Edits to a minibinder against a Macrococcus ABC transporter ATP-binding protein

The target was an ABC transporter ATP-binding protein from Macrococcus, or possibly one domain of it.

Target sequence: MIDVQGLSHRYGDKEVLEDINFHIDKHEKIGLIGRNGAGKSTLLKLMLNMEKIQKGTVTFNGESNKNEKWKASVSYLPEKFKLYQSMTPLENLKFFNGLIKKKFEYQDAEEVLNKVGLLDDKNTRINQFSKGMLQRLGIAITLMYDTEIIILDEPTSGLDPIGRKEILDLINLMKDKTILMSSHHYEEVKEVCSHVLLLDNKQINKMDMLTFEQQYLEVSR

Starting binder sequence: MTKEEIIDRLDKYFKKYAPDMSKKDRQKRLDFFKDAAKDLTPDELKAFVEFFLNFVRAISRLFRER

Backbone model:
């Protein structure tokens, strides 16, 4: 589904990523884990062709990330995004999704709002929404396109424990998707992910959740 | 890449991938991203624009393949 081979990247004299190799299978939920500054954002930017690859290859369903065809299969929610504060959830969904369809289908938008727990708020302007509600609306926008692959950059960032749990529960309910979520909170990936991509010392190690728990979560430190 | 250059690219993408969008609707979206840019670094704005452009490009491709 997602294949990364020999990916290396440097900024000036500082190598940030060195010979990155991994594969993500269909319908896997993968946590990209590492400390802040470990290179998670650089890896995502290279995968999404937001920065030019210096060495190595990235493919989505066999399509090189250097062309445009892969974008039909991939949705991306960045860590920082803005919503139109004076609009309702429905209006924001239309704003982000209505550009191409001759008629925006409110039924599809309501189904997605229901999935993220915002259906009752569909006509309430979002300027009064909590950060957790805004995050769930961002996820709703991401879901609206119905792509096979979803990439989430720090999707629980800035949320309290209740909001964080709500987001993780939403991710866990996405059963027919291939998901890559980045996080620097090692414990939260246990709740939703089957495997971890651990980014440490410029390299990636893919491991199943049991191995990750034994080596990194049950250690006091 | 400057924030102004990122917004210019977004305008070109609207014209290429959403040609049926009215000039008023295009300007409304450009103004939204100009306002959002005030609180974002150039890199953050680029990531946010790419989030939005993935929807536009993928939807445009489906529409045109029809």

Every structure and binding effect described here was predicted by computation, not measured.

The first candidate, F55K in a binder loop, was predicted to be neutral for binding, so the starting design remained the reference. F55 had packed on target Y145. The lysine kept that contact and added a hydrogen bond to the backbone of target V74, while binder R57 stopped packing on target K71. These changes may have offset each other.

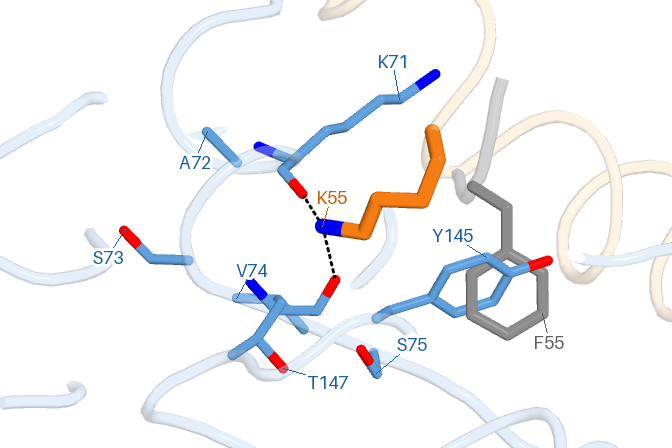
F55K near target K71, V74 and Y145, with the old side chain gray, the new one orange and target residues blue. In every panel, a dashed line is a polar contact in that particular model; some don't hold up in repeat predictions, and the text doesn't count them.

The K28R/F51R/S60D form of the binder was predicted to grip the target far less tightly, and could not be docked with confidence. Binder K28 and S60 had only grazed the target, whereas F51, in helix 3, had lain against target Y76, L77, P78, F96 and I141. Placing a charge in that nonpolar pocket was the likeliest cause, although it was not tested alone.

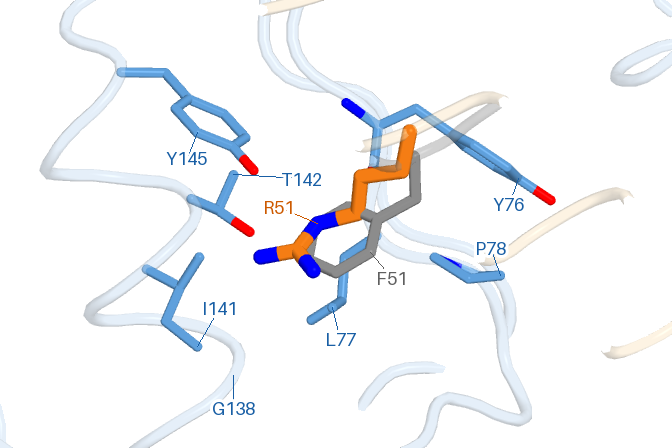
F51R near target Y76, L77, P78 and I141.

With F14Y, L40G and A58N, the binder was predicted to be poorer than the reference. No reliable pose emerged. Binder F14 had packed on target L99 and L40 on target K82, while A58 had scarcely reached the surface. Glycine removes a side chain and loosens the backbone, which may have mattered, but the edits could not be separated.

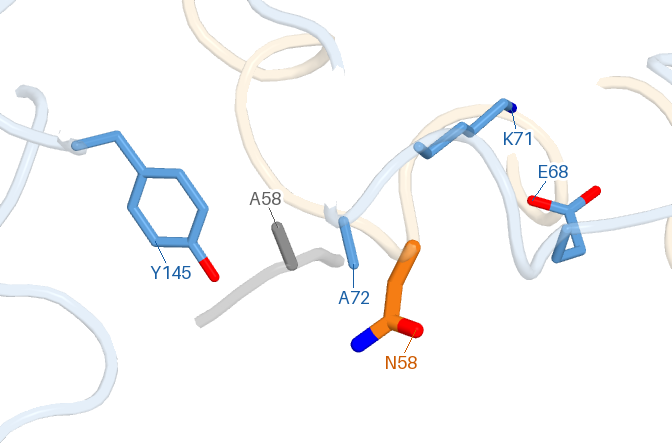
A58N near target E68, K71 and A72, with the candidate laid onto the reference pose.

The computed binding call for A47V was no change. The larger side chain in helix 3 turned glancing contacts with target Y76 and P78 into packing, but binder K46 and R57 lost their packing on target M50 and K71, respectively. The edit was not kept.

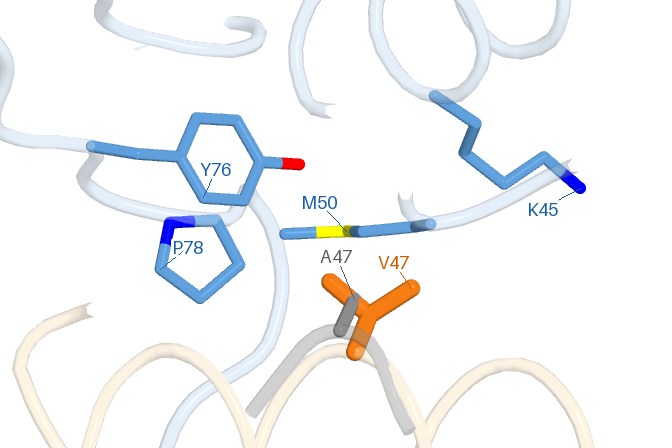
A47V near target M50, Y76 and P78.

R29Y, F48L and F52Y together were predicted to be favorable for binding, and this candidate became the reference. In helix 2, Y29 retained the arginine's hydrogen bond to the backbone of target F95 and its packing on F95 and L99, and also reached G98. In helix 3, binder L48 stayed on target F81 and K82 but gave up F96. Y52 packed on target F96 and I141 and hydrogen-bonded to the K82 backbone, which the phenylalanine side chain could not do. The pose shifted, bringing binder L53 onto target L99 and taking binder M21 off it. Tyrosine plausibly suited a greasy surface edged with exposed backbone, though no edit could be credited individually.

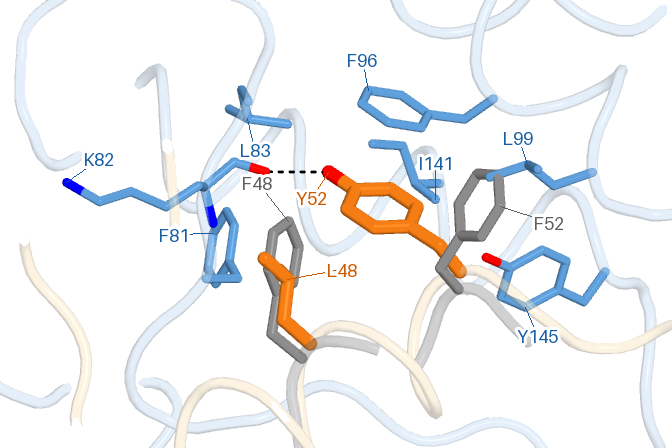
F52Y and F48L near target F81, K82, F96 and I141.

The A18G/F33Y/I59A form was expected to hold the target much less tightly. Binder F33 had packed on target L99, which the tyrosine only brushed. Positions 18 and 59 lost their faint contacts with target K101 and K71, while binder N54 gained a hydrogen bond to the target V74 backbone. These modest changes did not readily explain so large a loss.

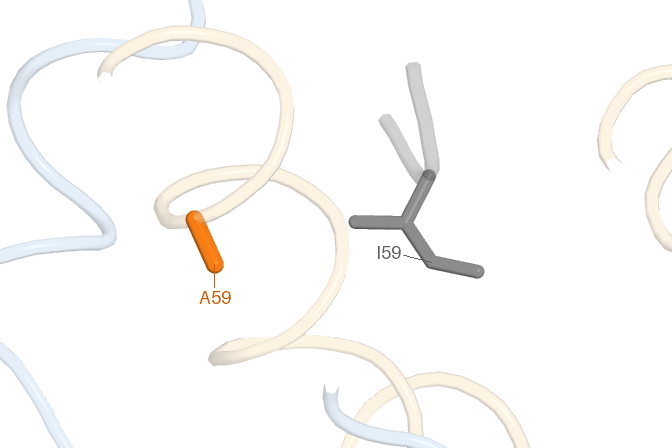
I59A with the old binder laid onto the new pose and no target residue close enough to be drawn.

K28Q, A47L and L48K gave a binder that was likely far poorer than the reference, according to the prediction. Its placement on the target was uncertain. Only binder L48 had made substantial contact, with target F81 and K82. A lysine there would bring like charge close to K82, and leucine at 47 might have crowded the neighboring surface.

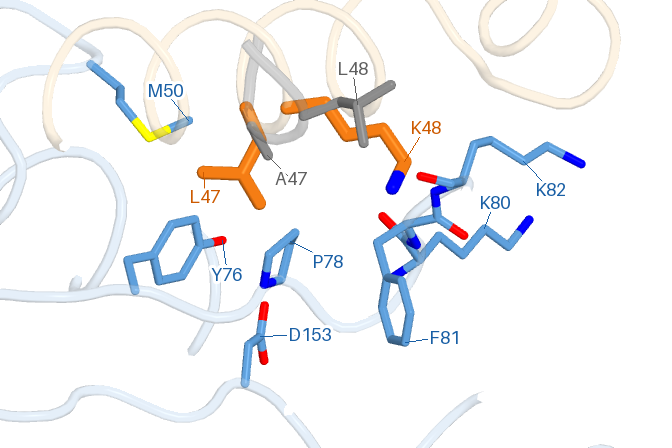
A47L and L48K near target P78, F81 and K82, with the candidate laid onto the reference pose.

The computed call for F55K, now made on the updated reference, was a gain, and the edit was carried forward. Here F55 had rested on target L99 and I100. The lysine instead packed on target K71 and Y145 and hydrogen-bonded to the backbones of K71 and V74, a natural role for a flexible chain ending in an amino group. Binder V56 took up target I100, and binder Y29 and N54 gained hydrogen bonds to the target backbone. The same edit had been neutral earlier, so its value apparently depended on the shifted pose or the surrounding sequence.

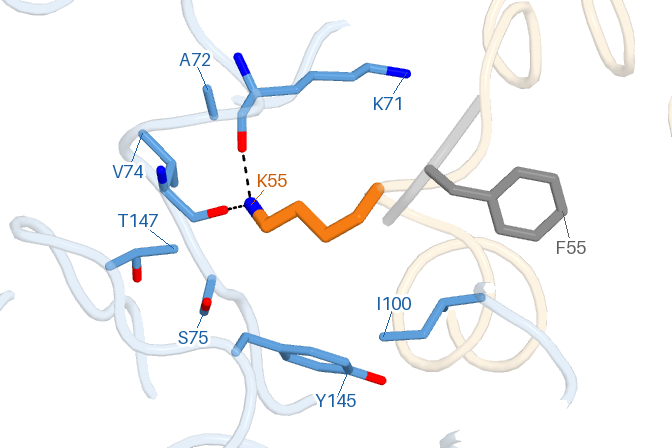
F55K near target K71, V74, I100 and Y145.

L48P, Y52E and K55D were predicted to be strongly unfavorable for binding, and no dependable complex was obtained. Each offered a possible reason. Proline could disrupt helix 3, glutamate put charge where Y52 had met target F96 and I141, and aspartate could not donate the hydrogen bonds that K55 had made to the target backbone.

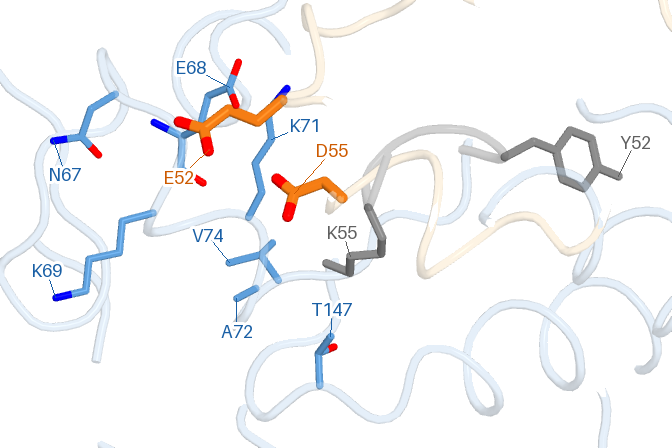
K55D and Y52E near target K71, A72 and V74, with the candidate laid onto the reference pose.

The A18Q/L40V/Y52H/K55R form was modelled as gripping the target less tightly. Binder Q18 gained a hydrogen bond to the target L99 backbone and packed on K101, but V40 largely withdrew from target K82. H52 kept the bond to the K82 backbone while losing target I141. R55 hydrogen-bonded to the backbone of target Y145 in place of K71 and V74. Thinner packing at 40 and 52 may have outweighed the new contacts.

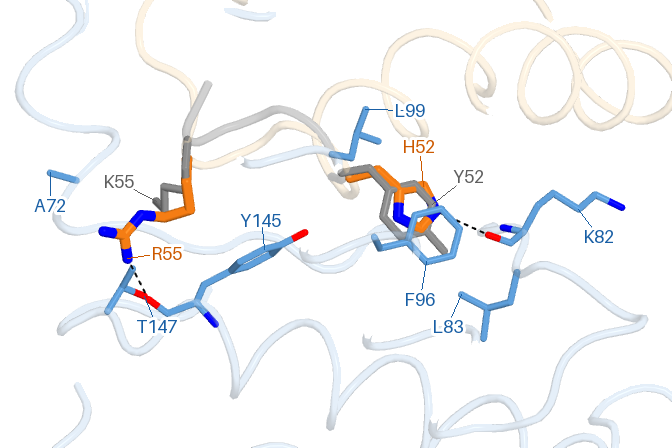
K55R and Y52H near target K82, F96 and Y145.

With Y17N, A36K, L48A and K55D, the binder was expected to be much poorer than the reference. The prediction settled on no trustworthy pose. Binder Y17 had been marginal to the interface, but A36 and L48 had both packed on target K82. Lysine at 36 could repel that residue, alanine at 48 would cover less of it, and D55 again lacked a side-chain donor.

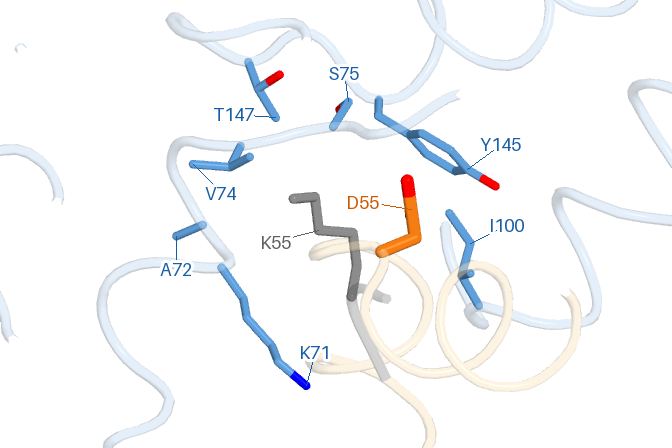
K55D near target K71, V74 and Y145, with the candidate laid onto the reference pose.

The predicted binding call for A18M, V56S and S60M was a gain, making this candidate the reference. Binder S60, in helix 4, had hydrogen-bonded to target E68, whereas the methionine spread across target N49, K66, N67, E68, W70 and K71. M18 packed on target L99 and K101, which alanine had hardly reached, and S56 gave up the valine's packing on target I100. Binder K55 traded its hydrogen bonds for one to the target Y145 backbone. The long, pliable methionines probably helped by extending the packed surface, though neither was tested alone.

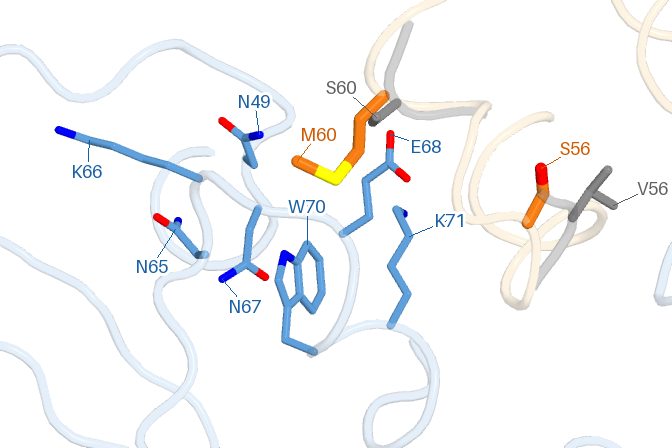
S60M and V56S near target N49, E68, W70 and K71.

K46I, N54I and I59L were predicted to be neutral for binding and were not adopted. Binder I54 exchanged a hydrogen bond to the target V74 backbone for packing on V74 and S75, while staying on Y145. I46 lost the lysine's bond to the target M50 backbone, and L59 loosened from target K71. Gains and losses seemed to cancel.

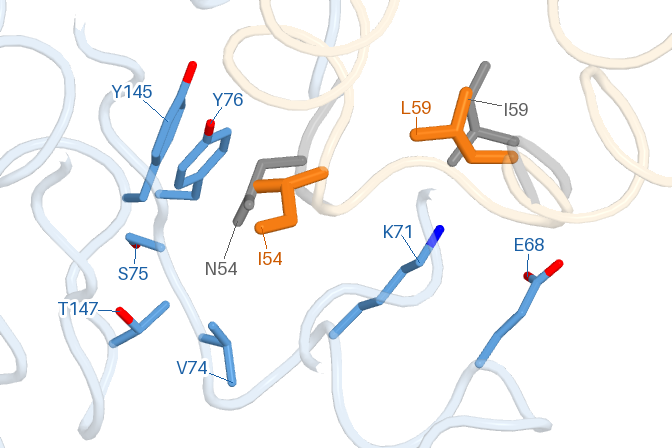
N54I and I59L near target K71, V74, S75 and Y145.

The K46R/A58V/M60L form was computed to grip the target about as tightly, leaving the reference unchanged. Binder L60 kept the contacts with target N49, E68, W70 and K71 but not K66 or N67, suggesting that another sizable nonpolar residue could serve there. R46 packed on target M50 instead of hydrogen-bonding to it, and position 58 still only skimmed target E68.

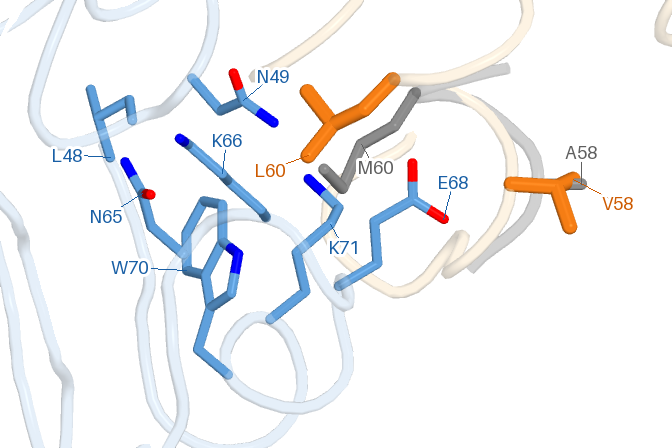
M60L and A58V near target N49, E68, W70 and K71.

K28L, Y29H and L53A yielded a binder predicted to be far poorer than the reference. Binder L28 added packing on target Y84, but H29 lost the hydrogen bond to the target F95 backbone, and A53 fell short of target L99. Binder D39, N54 and K55 also lost contacts. A weaker hold on the target helix bearing F95 and L99 was a reasonable explanation.

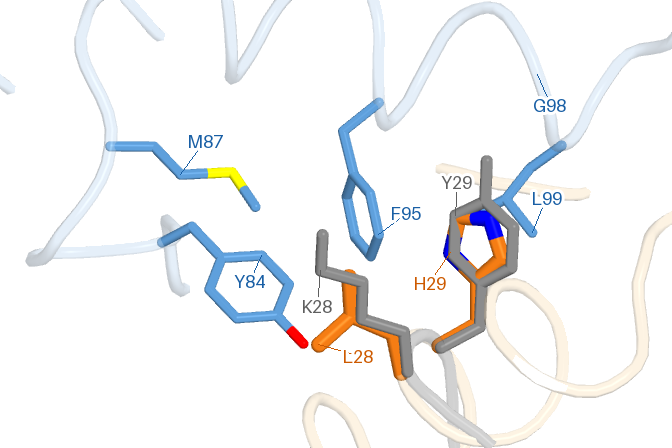
Y29H and K28L near target Y84, F95 and L99.

The modelled call for F32R, Y52S, N54P and K55F was a large loss. Binder F32 had spanned target K82, L83, Y84, F95 and F96, whereas arginine met only M87 and F95. S52 lost target I141 and the bond to the K82 backbone, and P54 lost the bond to target V74. In a shifted pose, F55 packed broadly on target L48, W70, K71 and V74 through Y76, but this apparently could not replace the aromatic contacts at 32 and 52.

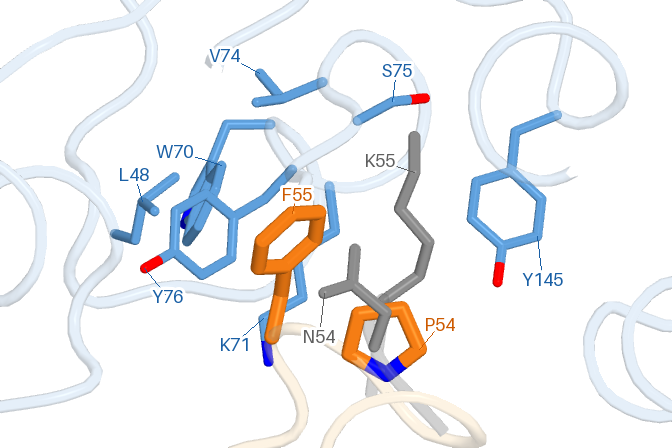
K55F and N54P near target W70, K71, V74 and Y76, with the old binder laid onto the new pose.

K23E, E50V, N54I and E65S were predicted to be favorable for binding and were carried forward. Binder positions 23 and 65 made no lasting target contact before or after. V50 gave up a salt bridge with target K71 but packed on Y76 as well as M50. I54 left target Y145 and its bond to the V74 backbone to pack on W70, K71 and V74. Binder A47 settled onto target Y76 and P78, and K55 hydrogen-bonded to the target A72 backbone. Since N54I had also appeared in a neutral candidate, the gain may have required V50 or the other accompanying edits.

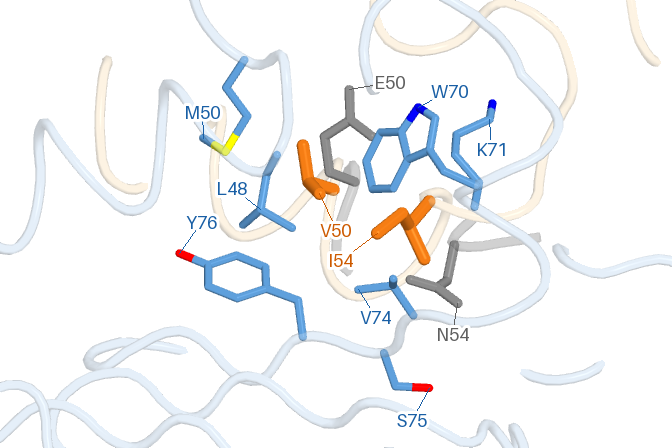
N54I and E50V near target M50, W70, V74 and Y76.

The F14I form was expected to grip the target about as tightly and was not kept. This helix 1 position lost its contact with target L99, but binder F33 regained packing there, perhaps compensating. Binder R64 also gained a hydrogen bond to the target M50 backbone.

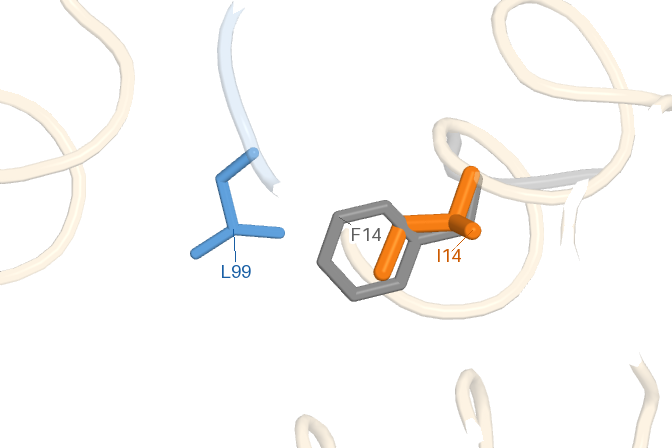
F14I near target L99.

The best design carried A18M, K23E, R29Y, F48L, E50V, F52Y, N54I, F55K, V56S, S60M and E65S. It was predicted to bind far better than the start, with a confidently modelled interface.

Final binder sequence: MTKEEIIDRLDKYFKKYMPDMSEKDRQKYLDFFKDAAKDLTPDELKALVVFYLIKSRAIMRLFRSR

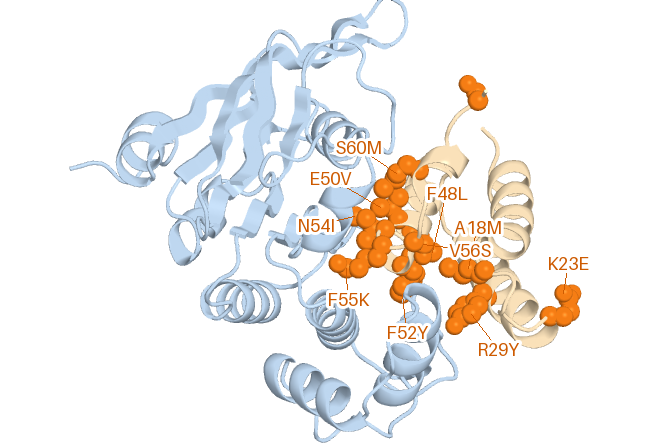
The final complex, with the target pale blue, the binder pale orange and side chains that differ from the start as orange spheres.

Overall, the predictions favored an aromatic core on the binder: F32 against target Y84, F95 and F96, F51 against L77, P78, F81 and I141, and tyrosines at 29 and 52 that both packed and hydrogen-bonded to the target backbone. Around it, they favored leucine at 48 on target F81 and K82, nonpolar residues at 18 and 53 on L99, valine at 50 and isoleucine at 54 along the Y76 and V74 strand, and methionine or leucine at 60 beside W70. Lysine suited position 55 in the later pose, where it could reach the target backbone. Binder D39, D43 and E44, never edited, paired with target K82, K45 and K80, respectively.

The predictions disfavored candidates that put charge at binder positions 32, 48, 51 or 52, shrank the side chains at 40, 52 or 53, placed proline in helix 3, or introduced aspartate at 55 or lysine at 36 beside target K82. Those edits all came in groups, so the case against each remained an inference.